# A two-helix minibinder against a Pseudomonas DUF7079 protein

A tryptophan on one of the target's helices lay at the centre of the binding site, touched by side chains from both helices of a 64-residue minibinder. The target was a DUF7079 domain-containing protein from Pseudomonas. All structures were computer models, and effects on binding were predicted from them rather than measured.

Target sequence: MKRELSPAELYELRATLSWIFVHTGVDFPYIASKVEGYDPEQIKDILYAEVAVICAGNLECVLPPNWTGFDPDALNQDIEQMLLAIQNSWIRRQLHKMHAAWLRYSYREVWDDITAHCEGWR

Starting binder sequence: LKEKIRVALQYFSKLFQQFLRRSRKELKENGELTEEAWEAVKEAGRKEYEKEKKRSVAFFSRNS

The binder's first helix ran from target Trp102, the central tryptophan, past target Met98 to target Trp90. Its second helix returned alongside, reaching target His99, Ala56 and Tyr107. Each variant was made from, and compared with, the best design at that point, called the parent. Residues below belong to the binder unless assigned to the target.

## The second helix and the middle of the first

Arg55→Phe, in the second helix, ranked worse. Arginine had rested against target Ala56 and hydrogen-bonded to its backbone, a bond that a phenyl ring cannot make. The variant could not be placed reliably on the target, so a preference for a polar side chain here was only an inference.

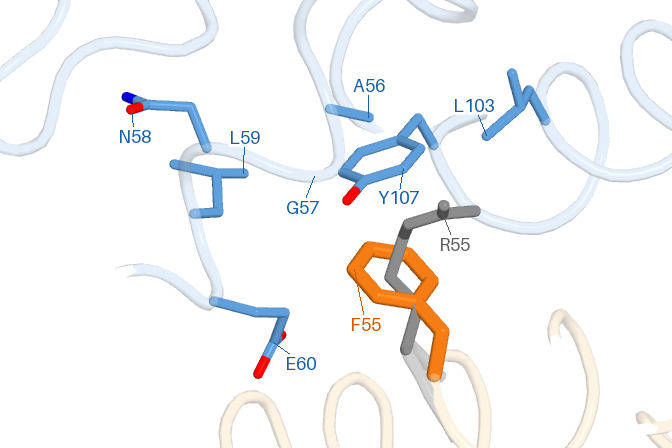
Arg55→Phe near target Ala56, Glu60 and Tyr107, with the old side chain gray, the new one orange and target residues blue. Only one of the repeated predictions is pictured each time, with dashes for its possible hydrogen bonds; the description keeps to bonds found in a majority of the models.

Val41→Met, Arg55→Leu and Ser56→Leu, all in the second helix, were together strongly disfavored. In the parent, Val41 had met target Ile91, while Arg55 and Ser56 had hydrogen-bonded to target Ala56 and Trp102, respectively. No dependable arrangement emerged. Leucine may have crowded position 56, but its effect could not be separated from the others.

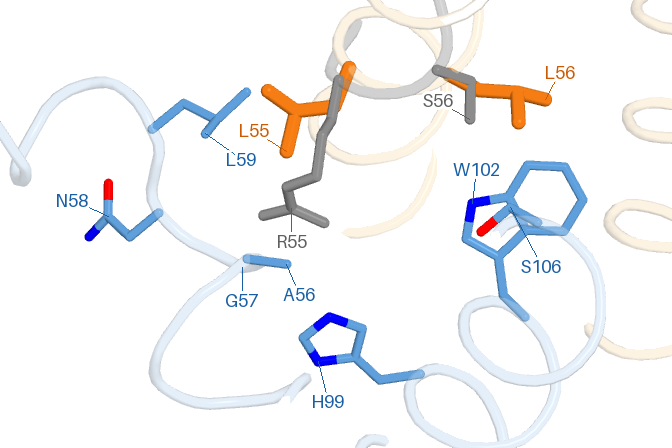
Arg55→Leu and Ser56→Leu, laid onto the parent's pose, near target Ala56, His99 and Trp102.

Phe19→Met, midway along the first helix, ranked far worse. The ring had nestled among target Ile91, Gln94, Leu95 and Met98, and without it the binder's placement became uncertain. Methionine is also hydrophobic but is narrow and flexible, which suggested that this patch depended on phenylalanine's broad, rigid shape.

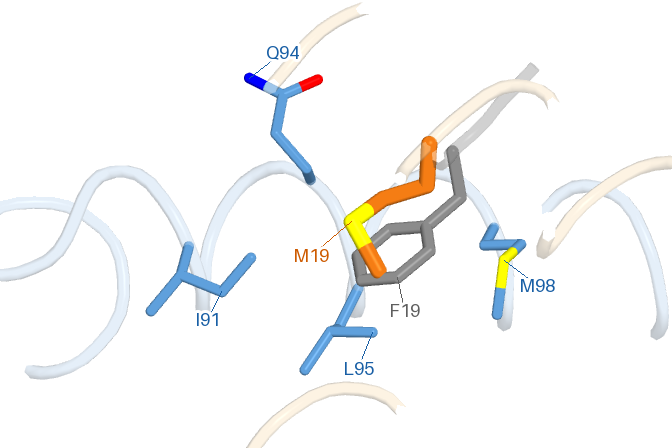
Phe19→Met among target Ile91, Gln94, Leu95 and Met98.

Pairing Glu32→Lys in the connecting loop with Ser56→Pro gave a variant that ranked worse. Glu32 had only grazed target Trp90, whereas Ser56 had lain against target Trp102. The new contacts were unresolved. Proline tends to disrupt helices, although the charge reversal could also have contributed.

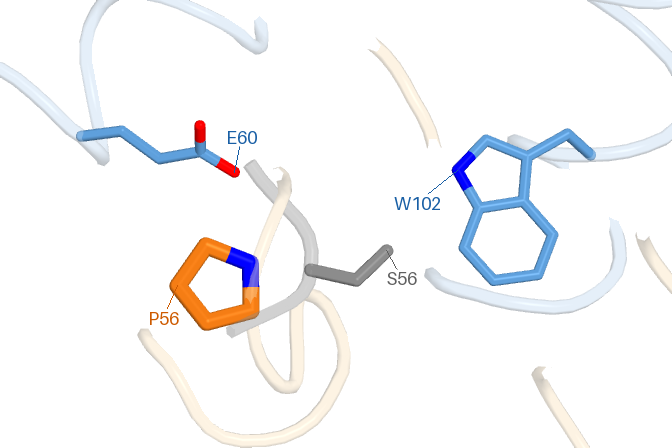
Ser56→Pro near target Glu60 and Trp102.

Glu32→Leu, alone in the loop, was disfavored by the calculation. The variant had no well-defined position on the target, and the glutamate's marginal contact with target Trp90 did not explain the loss.

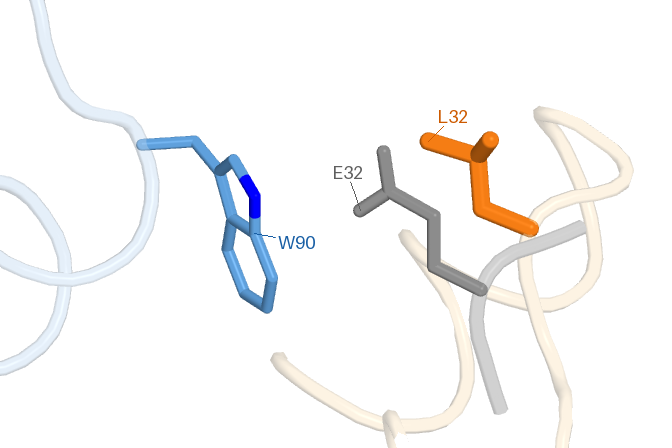
Glu32→Leu beside target Trp90.

Asn30→Ser at the end of the first helix, with Arg55→Lys and Arg62→Tyr in the second, ranked worse. Asn30 and Arg62 had merely brushed target Trp90 and His23, respectively. Lysine kept the charge at position 55 but lacked arginine's broad hydrogen-bonding group, a possible cause that neither this combination nor its uncertain geometry could confirm.

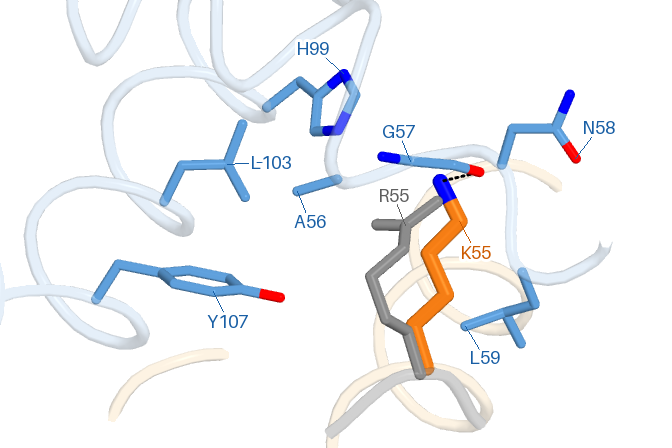
Arg55→Lys near target Ala56, His99 and Tyr107.

## The surfaces around the two tryptophans

Ala8→Met in the first helix and Ala44→Leu in the second ranked far worse as a pair. Ala8 had fitted against target Trp102 and Tyr105, while Ala44 had scarcely reached target Leu95. No reliable complex was obtained, but a long side chain may have overfilled the space taken by the methyl group of Ala8.

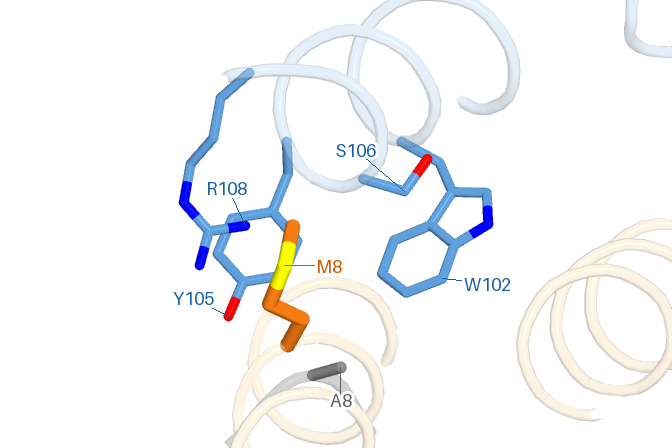
Ala8→Met, laid onto the parent's pose, beside target Trp102 and Tyr105.

Combining Ala8→Ile with Phe12→Trp, one helical turn away, was heavily disfavored. Both original residues had touched target Trp102, and both replacements were larger. Crowding at that tryptophan was a plausible reading, though the variant's placement was too doubtful to show it.

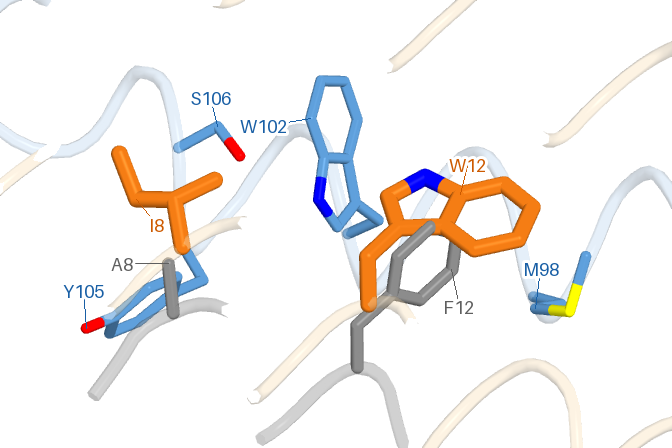
Ala8→Ile and Phe12→Trp near target Met98, Trp102 and Tyr105.

Asn30→Arg ranked better and was carried forward. Where asparagine had hardly reached target Trp90, arginine lay against it, as its long chain and flat, charged tip are suited to do with an aromatic ring. That gain apparently outweighed the nearby positive charge of target Arg93. Elsewhere, Phe12 gained contact with target Tyr105 and Tyr49 with target Trp102, while Ser56 lost its hydrogen bond.

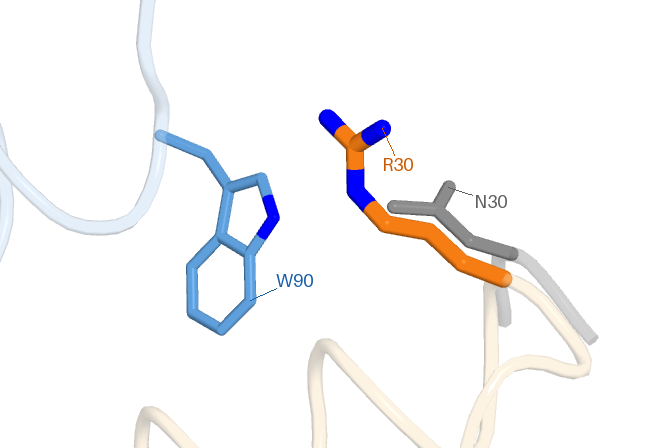
Asn30→Arg beside target Trp90.

Ser23→Leu, in the first helix, ranked far below this new parent. The small serine had already been in contact with target Trp90, so there was probably little room for leucine. The calculation gave no trustworthy picture of the new contacts.

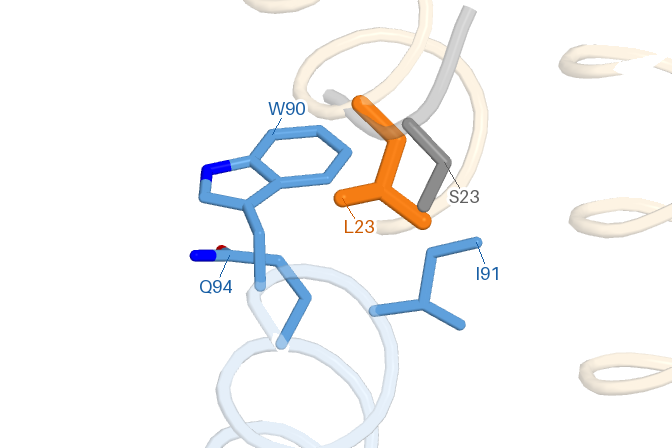
Ser23→Leu near target Trp90, Ile91 and Gln94.

Phe12→Leu and Arg22→Asp in the first helix, together with Glu52→Leu in the second, were strongly favored, and all three passed into the parent. Leu12 kept contact with target Trp102 but gave up target Tyr105. Asp22 exchanged arginine's hydrogen bond to target Gln94 for a salt bridge with target Lys97. Leu52 covered target His99 and Trp102 as glutamate had, but without holding a charge against the rings. Among other shifts, Ser56 regained its hydrogen bond and Val41 reached target Trp90. Better charge pairing and a more hydrophobic setting for target Trp102 may both have helped, but no single change could be credited.

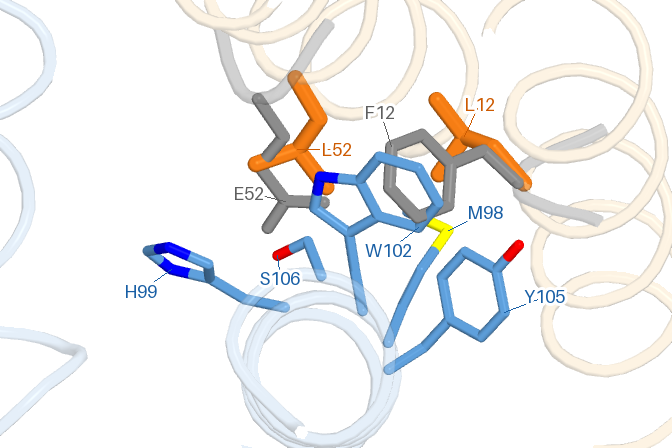
Glu52→Leu and Phe12→Leu around target His99, Trp102 and Tyr105.

## The hydrophobic face of the target helix

A variant carrying Phe19→Tyr, Arg30→Glu and, in the second helix, Glu48→Ile ranked far worse. Tyr19 retained the neighbours of phenylalanine, and Ile48 met target Leu95 and Met98 as before. Glu30, however, made no lasting contact, and Val41 also lost touch with target Trp90. The cost may have come from uncovering that tryptophan or from bringing a hydroxyl into the hydrophobic patch at position 19.

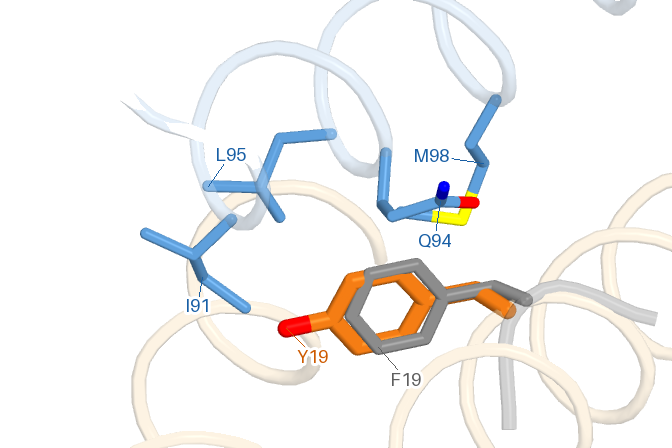
Phe19→Tyr among target Ile91, Gln94, Leu95 and Met98.

Val7→Leu, early in the first helix, was combined with Leu12→Ile and Leu52→Val, and the calculation strongly disfavored the result. Position 7 stayed at the fringe of target Tyr105. Ile12 and Val52 both still touched target Trp102, but the shorter valine no longer reached target His99. Both also branch next to the backbone, which suits a helix less well than leucine's shape and may have added to the loss.

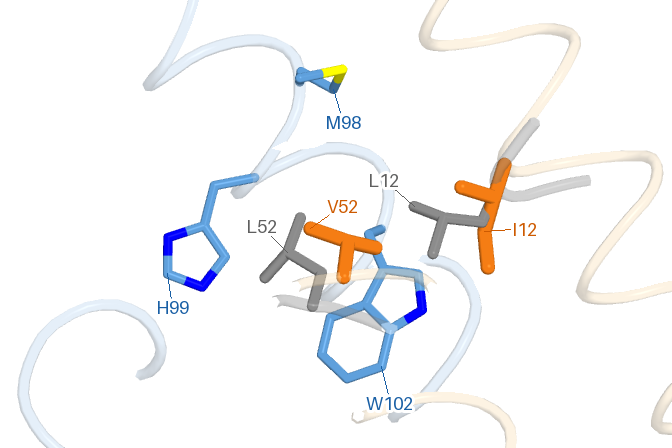
Leu52→Val and Leu12→Ile near target Met98, His99 and Trp102.

Tyr11→Phe in the first helix, with Ala37→Gly in the second, left the ranking essentially unchanged, and the parent was retained. Phenylalanine lay against target Trp102 and Tyr105 just as tyrosine had, suggesting that the hydroxyl was dispensable. Position 37 had no consistent target contact in either form.

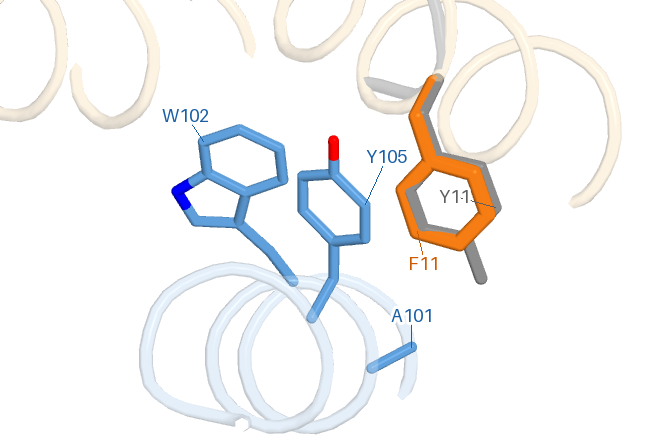
Tyr11→Phe beside target Ala101, Trp102 and Tyr105.

Tyr11→Asp ranked worse. Aspartate still touched target Tyr105 and formed a hydrogen bond to it, but lost the contact with target Trp102. Read alongside the phenylalanine variant, this implied that ring surface mattered more at position 11 than a polar bond.

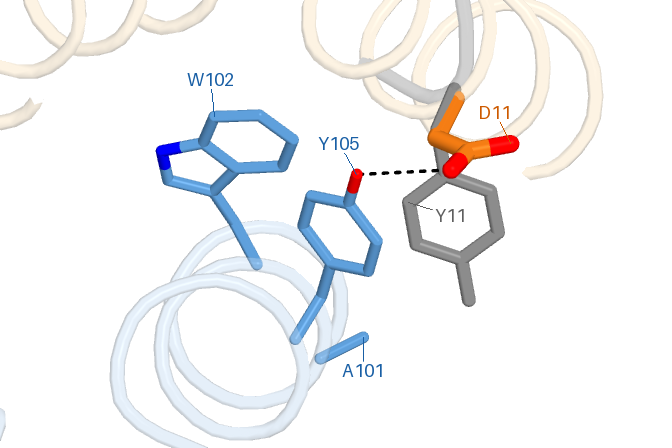
Tyr11→Asp beside target Ala101, Trp102 and Tyr105.

With Val7→Glu and Ala44→Met, the design ranked about level with the parent, and neither change was kept. Glu7, like valine, only skimmed target Tyr105. Met44 reached target Ile91, whereas alanine had been at the edge of target Leu95. Position 44 thus seemed to have room for a longer side chain, with no evident benefit.

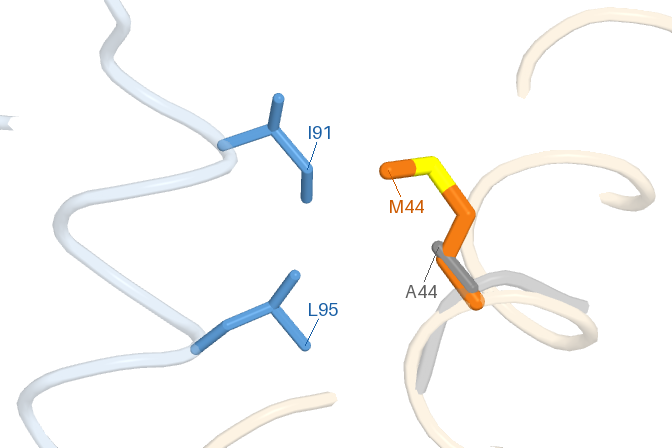
Ala44→Met near target Ile91 and Leu95.

## Both helices along target Leu95 to Ser106

Leu1→Ser at the amino terminus and Ser56→Gly together ranked better, and this variant became the parent. Position 1 made no steady target contact before or after. Glycine gave up the hydrogen bond to target Trp102 and most of the contact, while Phe60, a turn further along, settled against target Trp102 and Ser106. Removing the serine side chain may have let that ring approach, although the two changes were not tested separately.

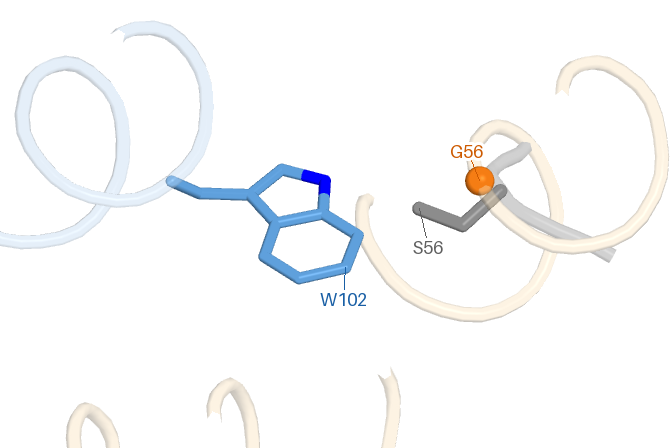
Ser56→Gly beside target Trp102.

Glu48→Gln made no appreciable difference to the ranking and was not adopted. Glutamine preserved the contacts with target Leu95 and Met98 and added a hydrogen bond to the backbone of the former. Such a bond may gain little when it merely replaces one to water.

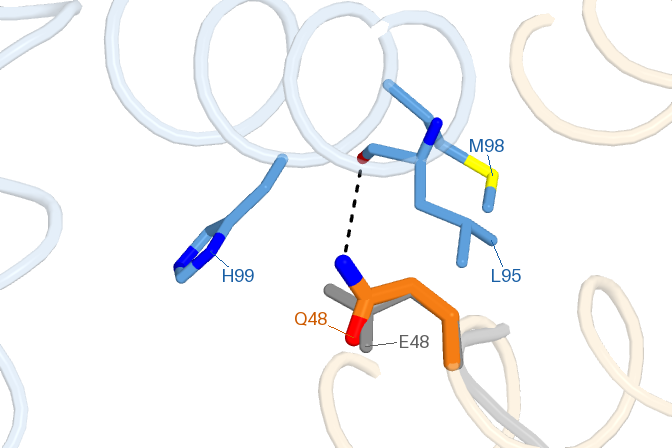
Glu48→Gln near target Leu95, Met98 and His99.

Leu15→Tyr in the first helix, paired with Ala44→Gln, was neither favored nor disfavored, so the parent stood. Tyr15 kept leucine's contacts with target Ala101 and Trp102 and added target Tyr105, while Gln44 only grazed target Ile91 and Leu95. However, Ala8 lost target Tyr105 and Tyr11 lost target Trp102, so the larger ring appeared to gain contact at its neighbours' expense.

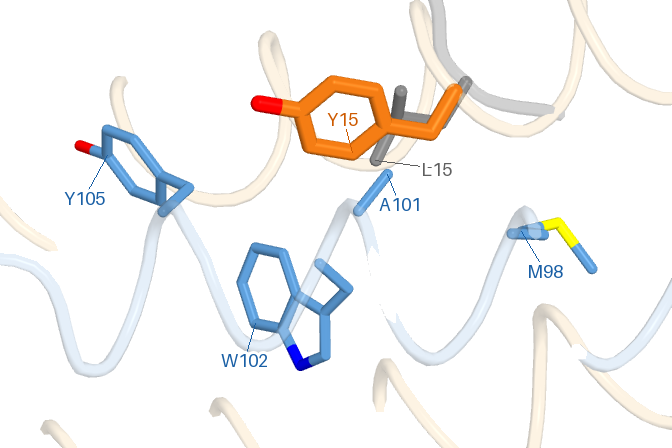
Leu15→Tyr near target Ala101, Trp102 and Tyr105.

## The interface as a whole

The best design carried Leu1→Ser, Phe12→Leu, Arg22→Asp, Asn30→Arg, Glu52→Leu and Ser56→Gly. It ranked far better than the start, and its interface was predicted with confidence.

Final binder sequence: SKEKIRVALQYLSKLFQQFLRDSRKELKERGELTEEAWEAVKEAGRKEYEKLKKRGVAFFSRNS

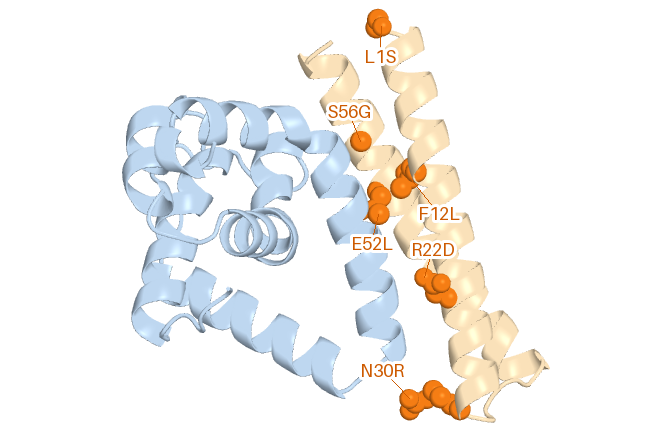
The final complex, with the target pale blue, the binder pale orange and side chains that differ from the start as orange spheres.

The predictions favored a closely fitted hydrophobic collar around target Trp102: a small Ala8, an aromatic ring at position 11, leucines at 12 and 52, leucine or tyrosine at 15, and Gly56 with Phe60 beside it. Phenylalanine at 19 suited the patch formed by target Ile91, Gln94, Leu95 and Met98, while target Trp90 was best served by a small Ser23 and a long Arg30. At the margins, the preferred design paired Asp22 with target Lys97 and Arg55 with target Glu60.

The calculation disfavored methionine at 19, leucine at 23 or 32, aspartate at 11 and phenylalanine at 55. On the weaker evidence of combined changes, it also argued against extra bulk at 8 and 12, branching near the backbone at 12 and 52, glutamate at 30, and leucine or proline at 56.